The target is the putative HTH-type transcriptional regulator YfiR from Candidatus Thorarchaeota.

Target sequence: MPKVVPEYKEKARRSIIESAAQVFAEKGYHKTKMDDIAEKLGVSKGAIYQYFKSKEQIFVEVIDFFMQFKKDEVMSIILSDNPMRIASAEFLEMKIDRALHTQSFGLDLFLEAARNESLRERMAEKYQKIYDEFIGHTEELKEKGVIKKDAEVGVVWRGIVALRDGLISSILLGVNVSDVIETWVKITNMLLKEVLVEVENK

Starting minibinder sequence: MSFKEKLKKVLEEYPDEEKEYLEEQLKEMFGEDYNEDPDEELKKKFKKVFPGYENKDDEELIEKFKSQLFMYLFFKKK

Folding the sequences together gives this model.
Amino acid sequence: MPKVVPEYKEKARRSIIESAAQVFAEKGYHKTKMDDIAEKLGVSKGAIYQYFKSKEQIFVEVIDFFMQFKKDEVMSIILSDNPMRIASAEFLEMKIDRALHTQSFGLDLFLEAARNESLRERMAEKYQKIYDEFIGHTEELKEKGVIKKDAEVGVVWRGIVALRDGLISSILLGVNVSDVIETWVKITNMLLKEVLVEVENK
Amino acid sequence: MSFKEKLKKVLEEYPDEEKEYLEEQLKEMFGEDYNEDPDEELKKKFKKVFPGYENKDDEELIEKFKSQLFMYLFFKKK
Repeated sequence: MPKVVPEYKEKARRSIIESAAQVFAEKGYHKTKMDDIAEKLGVSKGAIYQYFKSKEQIFVEVIDFFMQFKKDEVMSIILSDNPMRIASAEFLEMKIDRALHTQSFGLDLFLEAARNESLRERMAEKYQKIYDEFIGHTEELKEKGVIKKDAEVGVVWRGIVALRDGLISSILLGVNVSDVIETWVKITNMLLKEVLVEVENK
Repeated sequence: MSFKEKLKKVLEEYPDEEKEYLEEQLKEMFGEDYNEDPDEELKKKFKKVFPGYENKDDEELIEKFKSQLFMYLFFKKK
């Protein structure tokens, strides 16, 4: 039987997630306390505990919120008249800018997941759901002739996601930004040509 | 209340400086004259931009719109 959450509870959960995202971006995951989130939202800690049992639980939901946003961005570009924009310098520059201005708190997920099997399992479920949704949309694109019928879309998608995350991480370690951008553009172009029927950029 | 009127009401909740920025982002996403579109055309543009929303009702579209506005402000440069 599916669980039904009343509308007022869903709005409250969303407000908490949004406030937490702001605090994580300001202080980083590790320095953030439940009190900070409560203060940002203008409520008591008790009000937050009615919806979430821990900072960790809130963090998982914040990451999921951003994963959904990123998936929507990618799908919007792929379904546009210029899907090769994924391979553009501008696309990765935007991702780098976002990472630098948010304390790269998304990277805290990897550290926490390395230490917490329960966290890994919850995030794996969210990742799989997004992957399945993405793959489902690509079947329609194959029928429309946008994507090659025999394309290994899942393999390419995982490769592009890994490349993006690795390149952004390398910037934090001092790798030259122009080299990172060049690598992104060249490799993602190669990968997208294996998937897209019309890959010429205008 | 029409879909467009609901969108406008959401935007009115923001301070003028944020609203101006958000309007710039919305025009870039939906076109300079998006606020002149009929509801049906505006919903088509919305669903085109957010492909997972083809079968969502107006309330769900409005909630996605709110989330999108949050993300615009969240990533706004200081």

Every structure and outcome here is a computed prediction, not a laboratory measurement.

## Step 1: Gln68 to Phe

With Gln68 to Phe in helix 4, the binder was predicted to grip the target about as tightly as the starting design, our baseline. The glutamine had only grazed target Phe69, whereas the ring lay against both Phe69 and Asp72. Elsewhere, binder Glu28 gained a salt bridge to target Arg85, among other shifts. The added contact brought no clear benefit, so the baseline stayed.

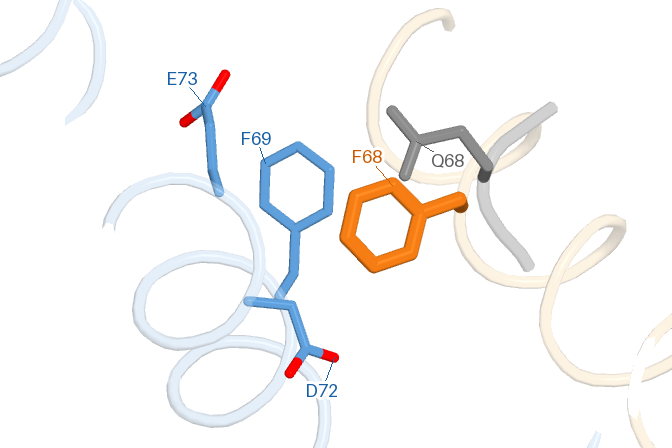
Gln68 to Phe beside target Phe69, Asp72 and Glu73, with the old side chain gray, the new one orange and target residues blue. Each close-up shows one of several predicted models, with close polar atoms joined by dashes; only those that persist from model to model count as bonds in the text.

## Step 2: Lys64 to Glu

For Lys64 to Glu, also in helix 4, predicted affinity was lower than the baseline's. The lysine had formed a salt bridge with target Asp72, and the glutamate put a negative charge beside that same carboxylate. Trading attraction for repulsion probably explained the loss.

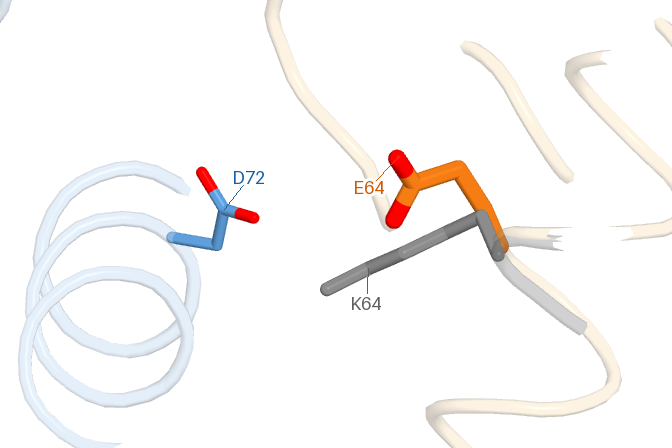
Lys64 to Glu beside target Asp72.

## Step 3: Phe75 to Glu

The Phe75 to Glu variant bound worse in the prediction. This helix 4 ring had rested against target Phe66, Phe69 and Arg98. Glutamate kept the last two but lost Phe66 and sat near target Glu73, so reduced hydrophobic packing and charge repulsion were both plausible costs. Binder Ser67 also lost its hydrogen bond to target Arg14, which now had binder Lys66 close by.

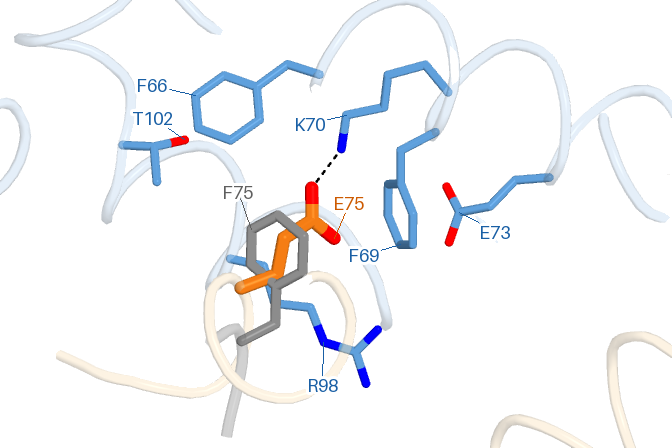
Phe75 to Glu among target Phe66, Phe69, Lys70, Glu73, Arg98 and Thr102.

## Step 4: Phe70 to Asn

In the Phe70 to Asn mutant, computed binding was greatly diminished. From helix 4, the phenylalanine had covered target Glu18, Gln22 and Phe65. With asparagine the binder could not be placed reliably, leaving no new contacts to interpret. A small polar amide was presumably a poor substitute for that broad nonpolar surface.

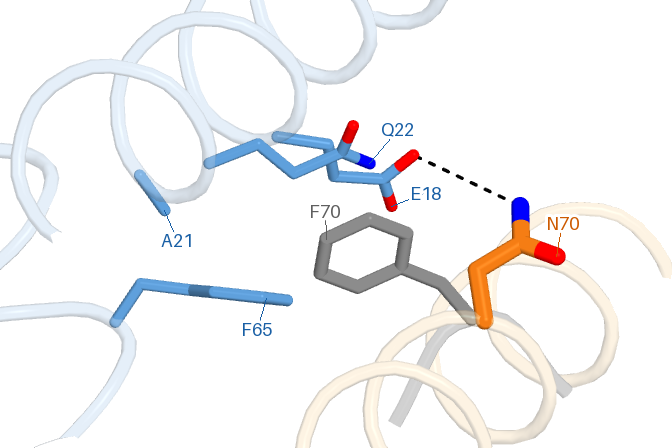
Phe70 to Asn with target Glu18, Ala21, Gln22 and Phe65.

## Step 5: Phe75 to Tyr

Phe75 to Tyr did little to move predicted binding, and the baseline stood. Tyrosine kept the packing against target Phe66, Phe69 and Arg98, suggesting that the ring mattered and a hydroxyl was tolerated. The changes around target Arg14 seen in step 3 recurred, so they probably had not caused that earlier loss.

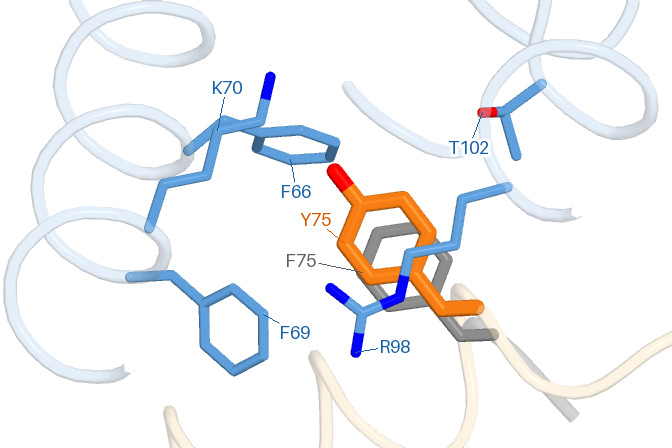
Phe75 to Tyr among target Phe66, Phe69, Lys70, Arg98 and Thr102.

## Step 6: Phe74 to Pro

Once Phe74 to Pro was made, the binder was expected to hold the target far more loosely than the baseline did. The ring had nestled among target Ala21, Gln22, Ala25, Phe66 and Thr102, and the variant had no dependable docking position. Proline removes both the ring and a backbone amide hydrogen, so it may have disturbed helix 4 as well as the packing.

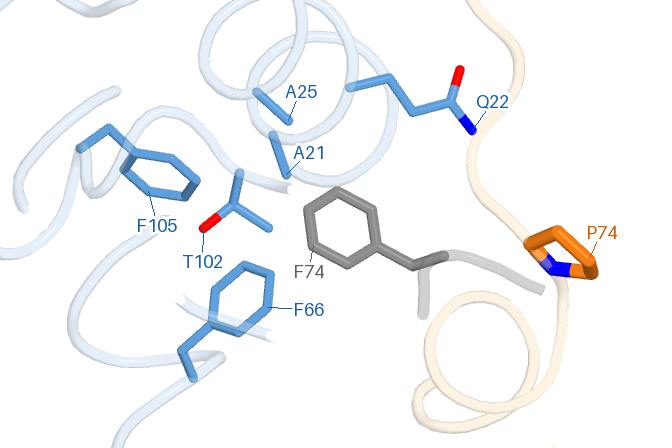
Phe74 to Pro, laid onto the earlier design's pose, with target Ala21, Gln22, Ala25, Phe66, Thr102 and Phe105.

## Step 7: Phe70 to Tyr

For Phe70 to Tyr, modelled affinity fell below the baseline's. Tyrosine still leaned on target Glu18 and Phe65 and added a hydrogen bond to the Glu18 backbone, but it lost Gln22. The new bond apparently did not repay the altered packing or the cost of taking a hydroxyl out of water, although binder position 75 had accepted the same substitution.

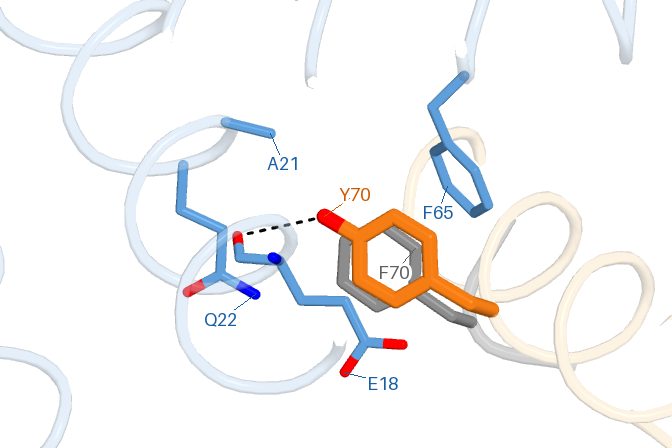
Phe70 to Tyr with target Glu18, Ala21, Gln22 and Phe65.

## Step 8: Glu54 to Asp

The Glu54 to Asp variant was predicted to bind about the same, and was not kept. Neither side chain made a consistent target contact from this loop position. Elsewhere, binder Phe74 gained a backbone hydrogen bond to target His101, while binder Ser67 lost its bond to target Arg14.

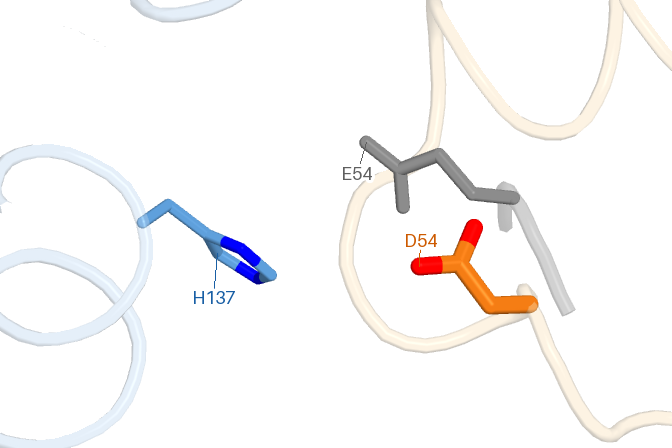
Glu54 to Asp with target His137.

## Step 9: Phe74 to Glu

In the Phe74 to Glu mutant, predicted binding was sharply diminished. The ring's packing around target Ala21, Ala25 and Phe66 gave way to a complex too uncertain to interpret. Glutamate suits a helix, so backbone disruption was unlikely to be the whole story at this position. More probably, this largely nonpolar patch needed the ring and disfavored a charge.

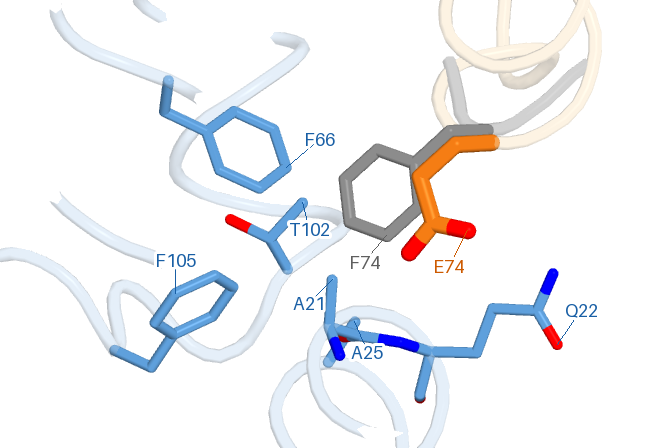
Phe74 to Glu, laid onto the earlier design's pose, with target Ala21, Gln22, Ala25, Phe66, Thr102 and Phe105.

## Step 10: Val49 to Lys

Val49 to Lys, in helix 3, left computed binding essentially where it was, and the valine stayed. Its backbone had hydrogen-bonded to target Ser76, whereas lysine merely brushed target Asp72 and Ser76. The lost bond seemed to matter little, and the new charge found no salt bridge.

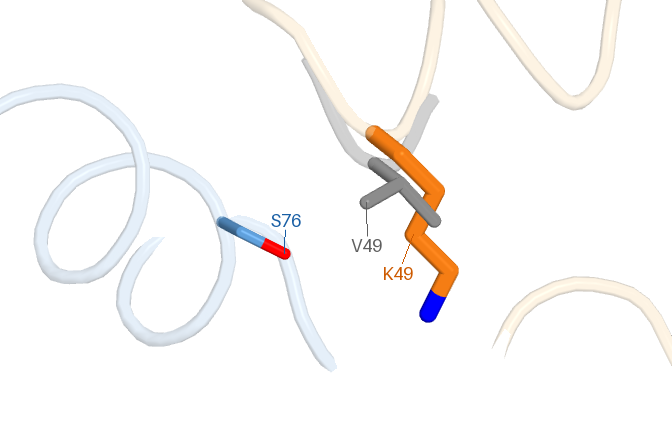
Val49 to Lys beside target Ser76.

## Step 11: Glu54 to Gly

With Glu54 to Gly, the modelled grip was about as tight as that of the baseline, which remained the starting design. This loop residue had no lasting target contact before or after. The hydrogen bond from binder Ser67 to target Arg14 again disappeared without evident penalty.

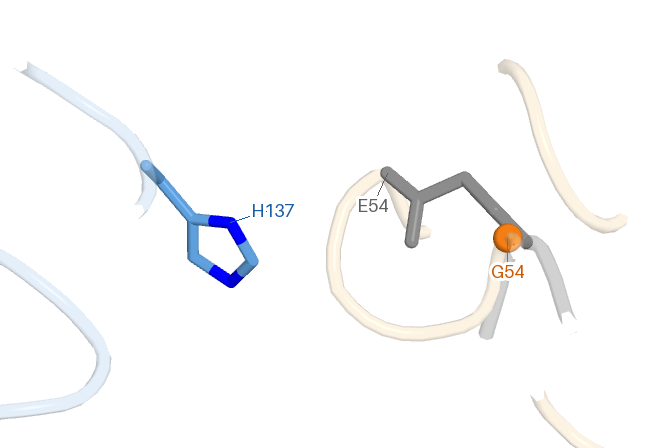
Glu54 to Gly with target His137.

## Step 12: Met71 to Gly

For Met71 to Gly, predicted affinity was higher, and this variant became the baseline. The methionine in helix 4 had pressed against target Phe65, Phe66 and Phe69, while glycine hardly reached Phe65 and Phe69. New contacts appeared farther away: binder Glu28 formed a salt bridge with target Arg85, binder Met29 met target Ser76, and the backbone of binder Lys48 hydrogen-bonded to target His137.

Replacing a packed hydrophobic residue with glycine in a helix is usually costly. My reading is that removing its bulk let the binder settle differently and engage the target through helices 2 and 3. The salt bridge alone was an unlikely explanation, having appeared in step 1 without benefit.

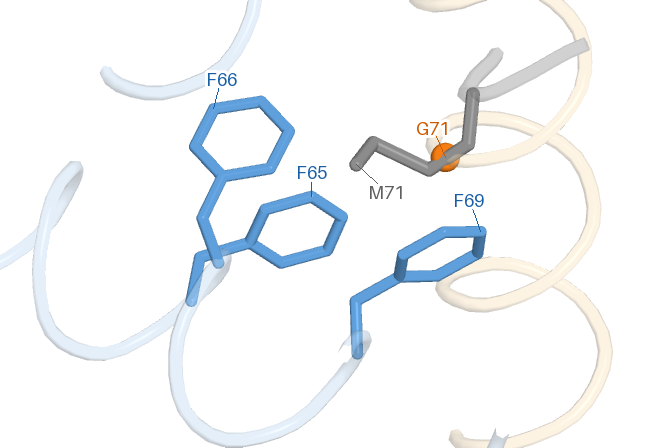
Met71 to Gly facing target Phe65, Phe66 and Phe69.

## Step 13: Met29 to Trp

The Met29 to Trp variant, built on the Gly71 baseline, was predicted to bind worse. Methionine in helix 2 had packed against target Ser76, which tryptophan only skimmed. Binder Lys48 lost its bond to target His137, and binder Pro51 traded packing on target Lys71 and Met75 for Leu79. The bulky indole may have shifted the binder, at a cost that a new hydrogen bond from binder Tyr72 to target Glu73 did not cover.

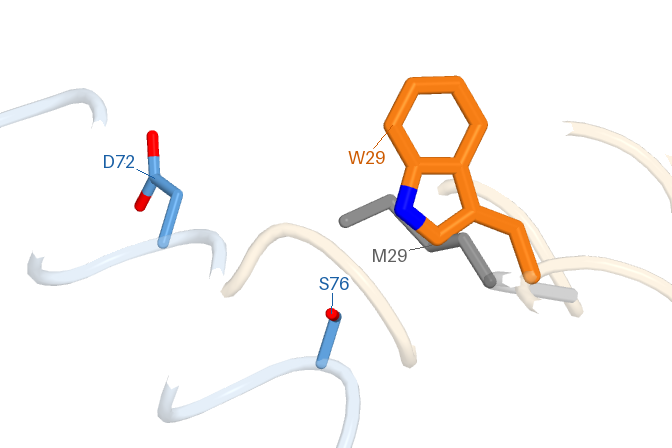
Met29 to Trp with target Asp72 and Ser76.

## Step 14: Phe74 to Leu

In the Phe74 to Leu mutant, modelled binding was severely diminished. Leucine retained target Ala21, Gln22 and Phe66 but missed Ala25, Thr102 and Phe105, all of which the ring reached in this baseline. More distant losses included binder Pro51's packing on target Lys71 and a hydrogen bond that binder Glu54 had by now made to target His137. Hydrophobicity alone seemed insufficient without the ring's reach and flat shape.

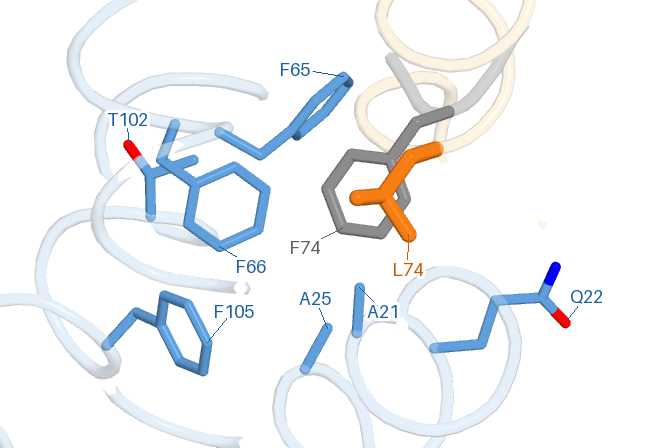
Phe74 to Leu among target Ala21, Gln22, Ala25, Phe65, Phe66, Thr102 and Phe105.

## Step 15: Pro51 to Thr

Pro51 to Thr improved predicted binding and joined Gly71 in the baseline. In the loop after helix 3, proline had made a backbone hydrogen bond to target Lys71 and packed against Lys71, Met75, Glu133 and His137. Threonine kept the backbone bond and the last three contacts, and its side chain now hydrogen-bonded to Lys71. Binder Val49 also came to rest on target Asp72. The hydroxyl plausibly supplied the gain, though a less constrained backbone could have helped.

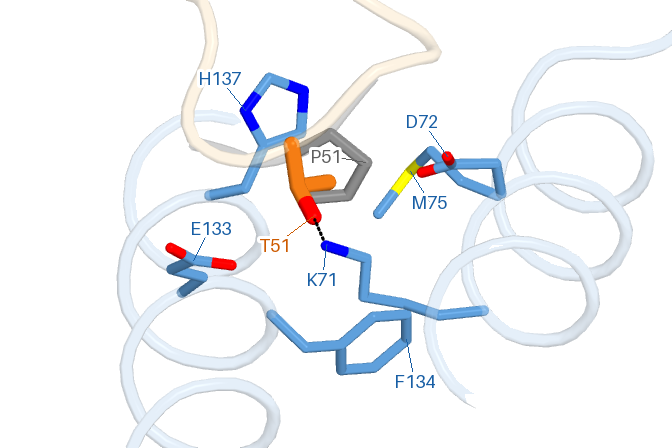
Pro51 to Thr among target Lys71, Asp72, Met75, Glu133, Phe134 and His137.

## Step 16: Met29 to Trp

Once Met29 to Trp was made on the Thr51 baseline, the binder was predicted to grip far more loosely. Methionine had lain against target Glu73 and Ser76, while tryptophan made only glancing contact with Ser76. Binder Val49 also came away from target Asp72 and Ser76. In both backgrounds, the larger side chain seemed to unsettle neighboring contacts.

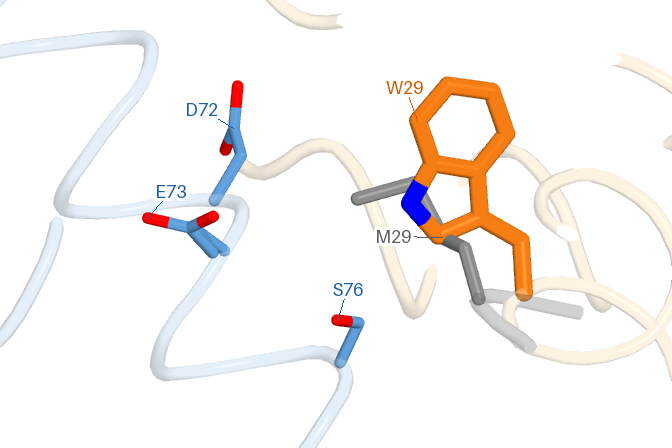
Met29 to Trp with target Asp72, Glu73 and Ser76.

## The final design

The best design came from step 15 and carried Pro51 to Thr and Met71 to Gly. It was predicted to bind far better than the start, with a confidently modelled interface.

Final sequence: MSFKEKLKKVLEEYPDEEKEYLEEQLKEMFGEDYNEDPDEELKKKFKKVFTGYENKDDEELIEKFKSQLFGYLFFKKK

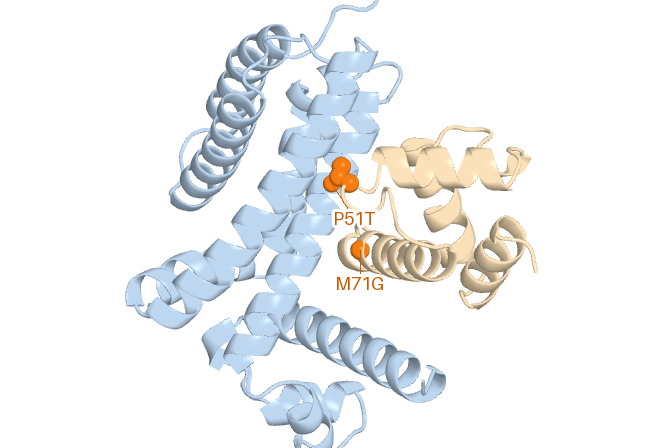
The whole final complex, with the target pale blue, the binder pale orange and the side chains that differ from the start as orange spheres.

## What this target wants

The predictions favored an aromatic face on binder helix 4, set against the target surface around Ala21, Phe65, Phe66 and Phe69. Binder position 74 needed phenylalanine among the residues tried, with leucine, glutamate and proline all very costly. Position 70 preferred phenylalanine even to tyrosine, while position 75 accepted either ring but not glutamate. Amid these rings, position 71 did better with glycine than methionine, though other small residues went untested.

Around that core, the predictions favored lysine at binder position 64 to pair with target Asp72, and threonine at 51 to hydrogen-bond with target Lys71. They argued against acidic side chains facing target Asp72 or Glu73, and against replacing the flexible binder Met29 with tryptophan. Binder positions 49, 54 and 68 tolerated the mutations tried on the starting design, but gained nothing clear from them.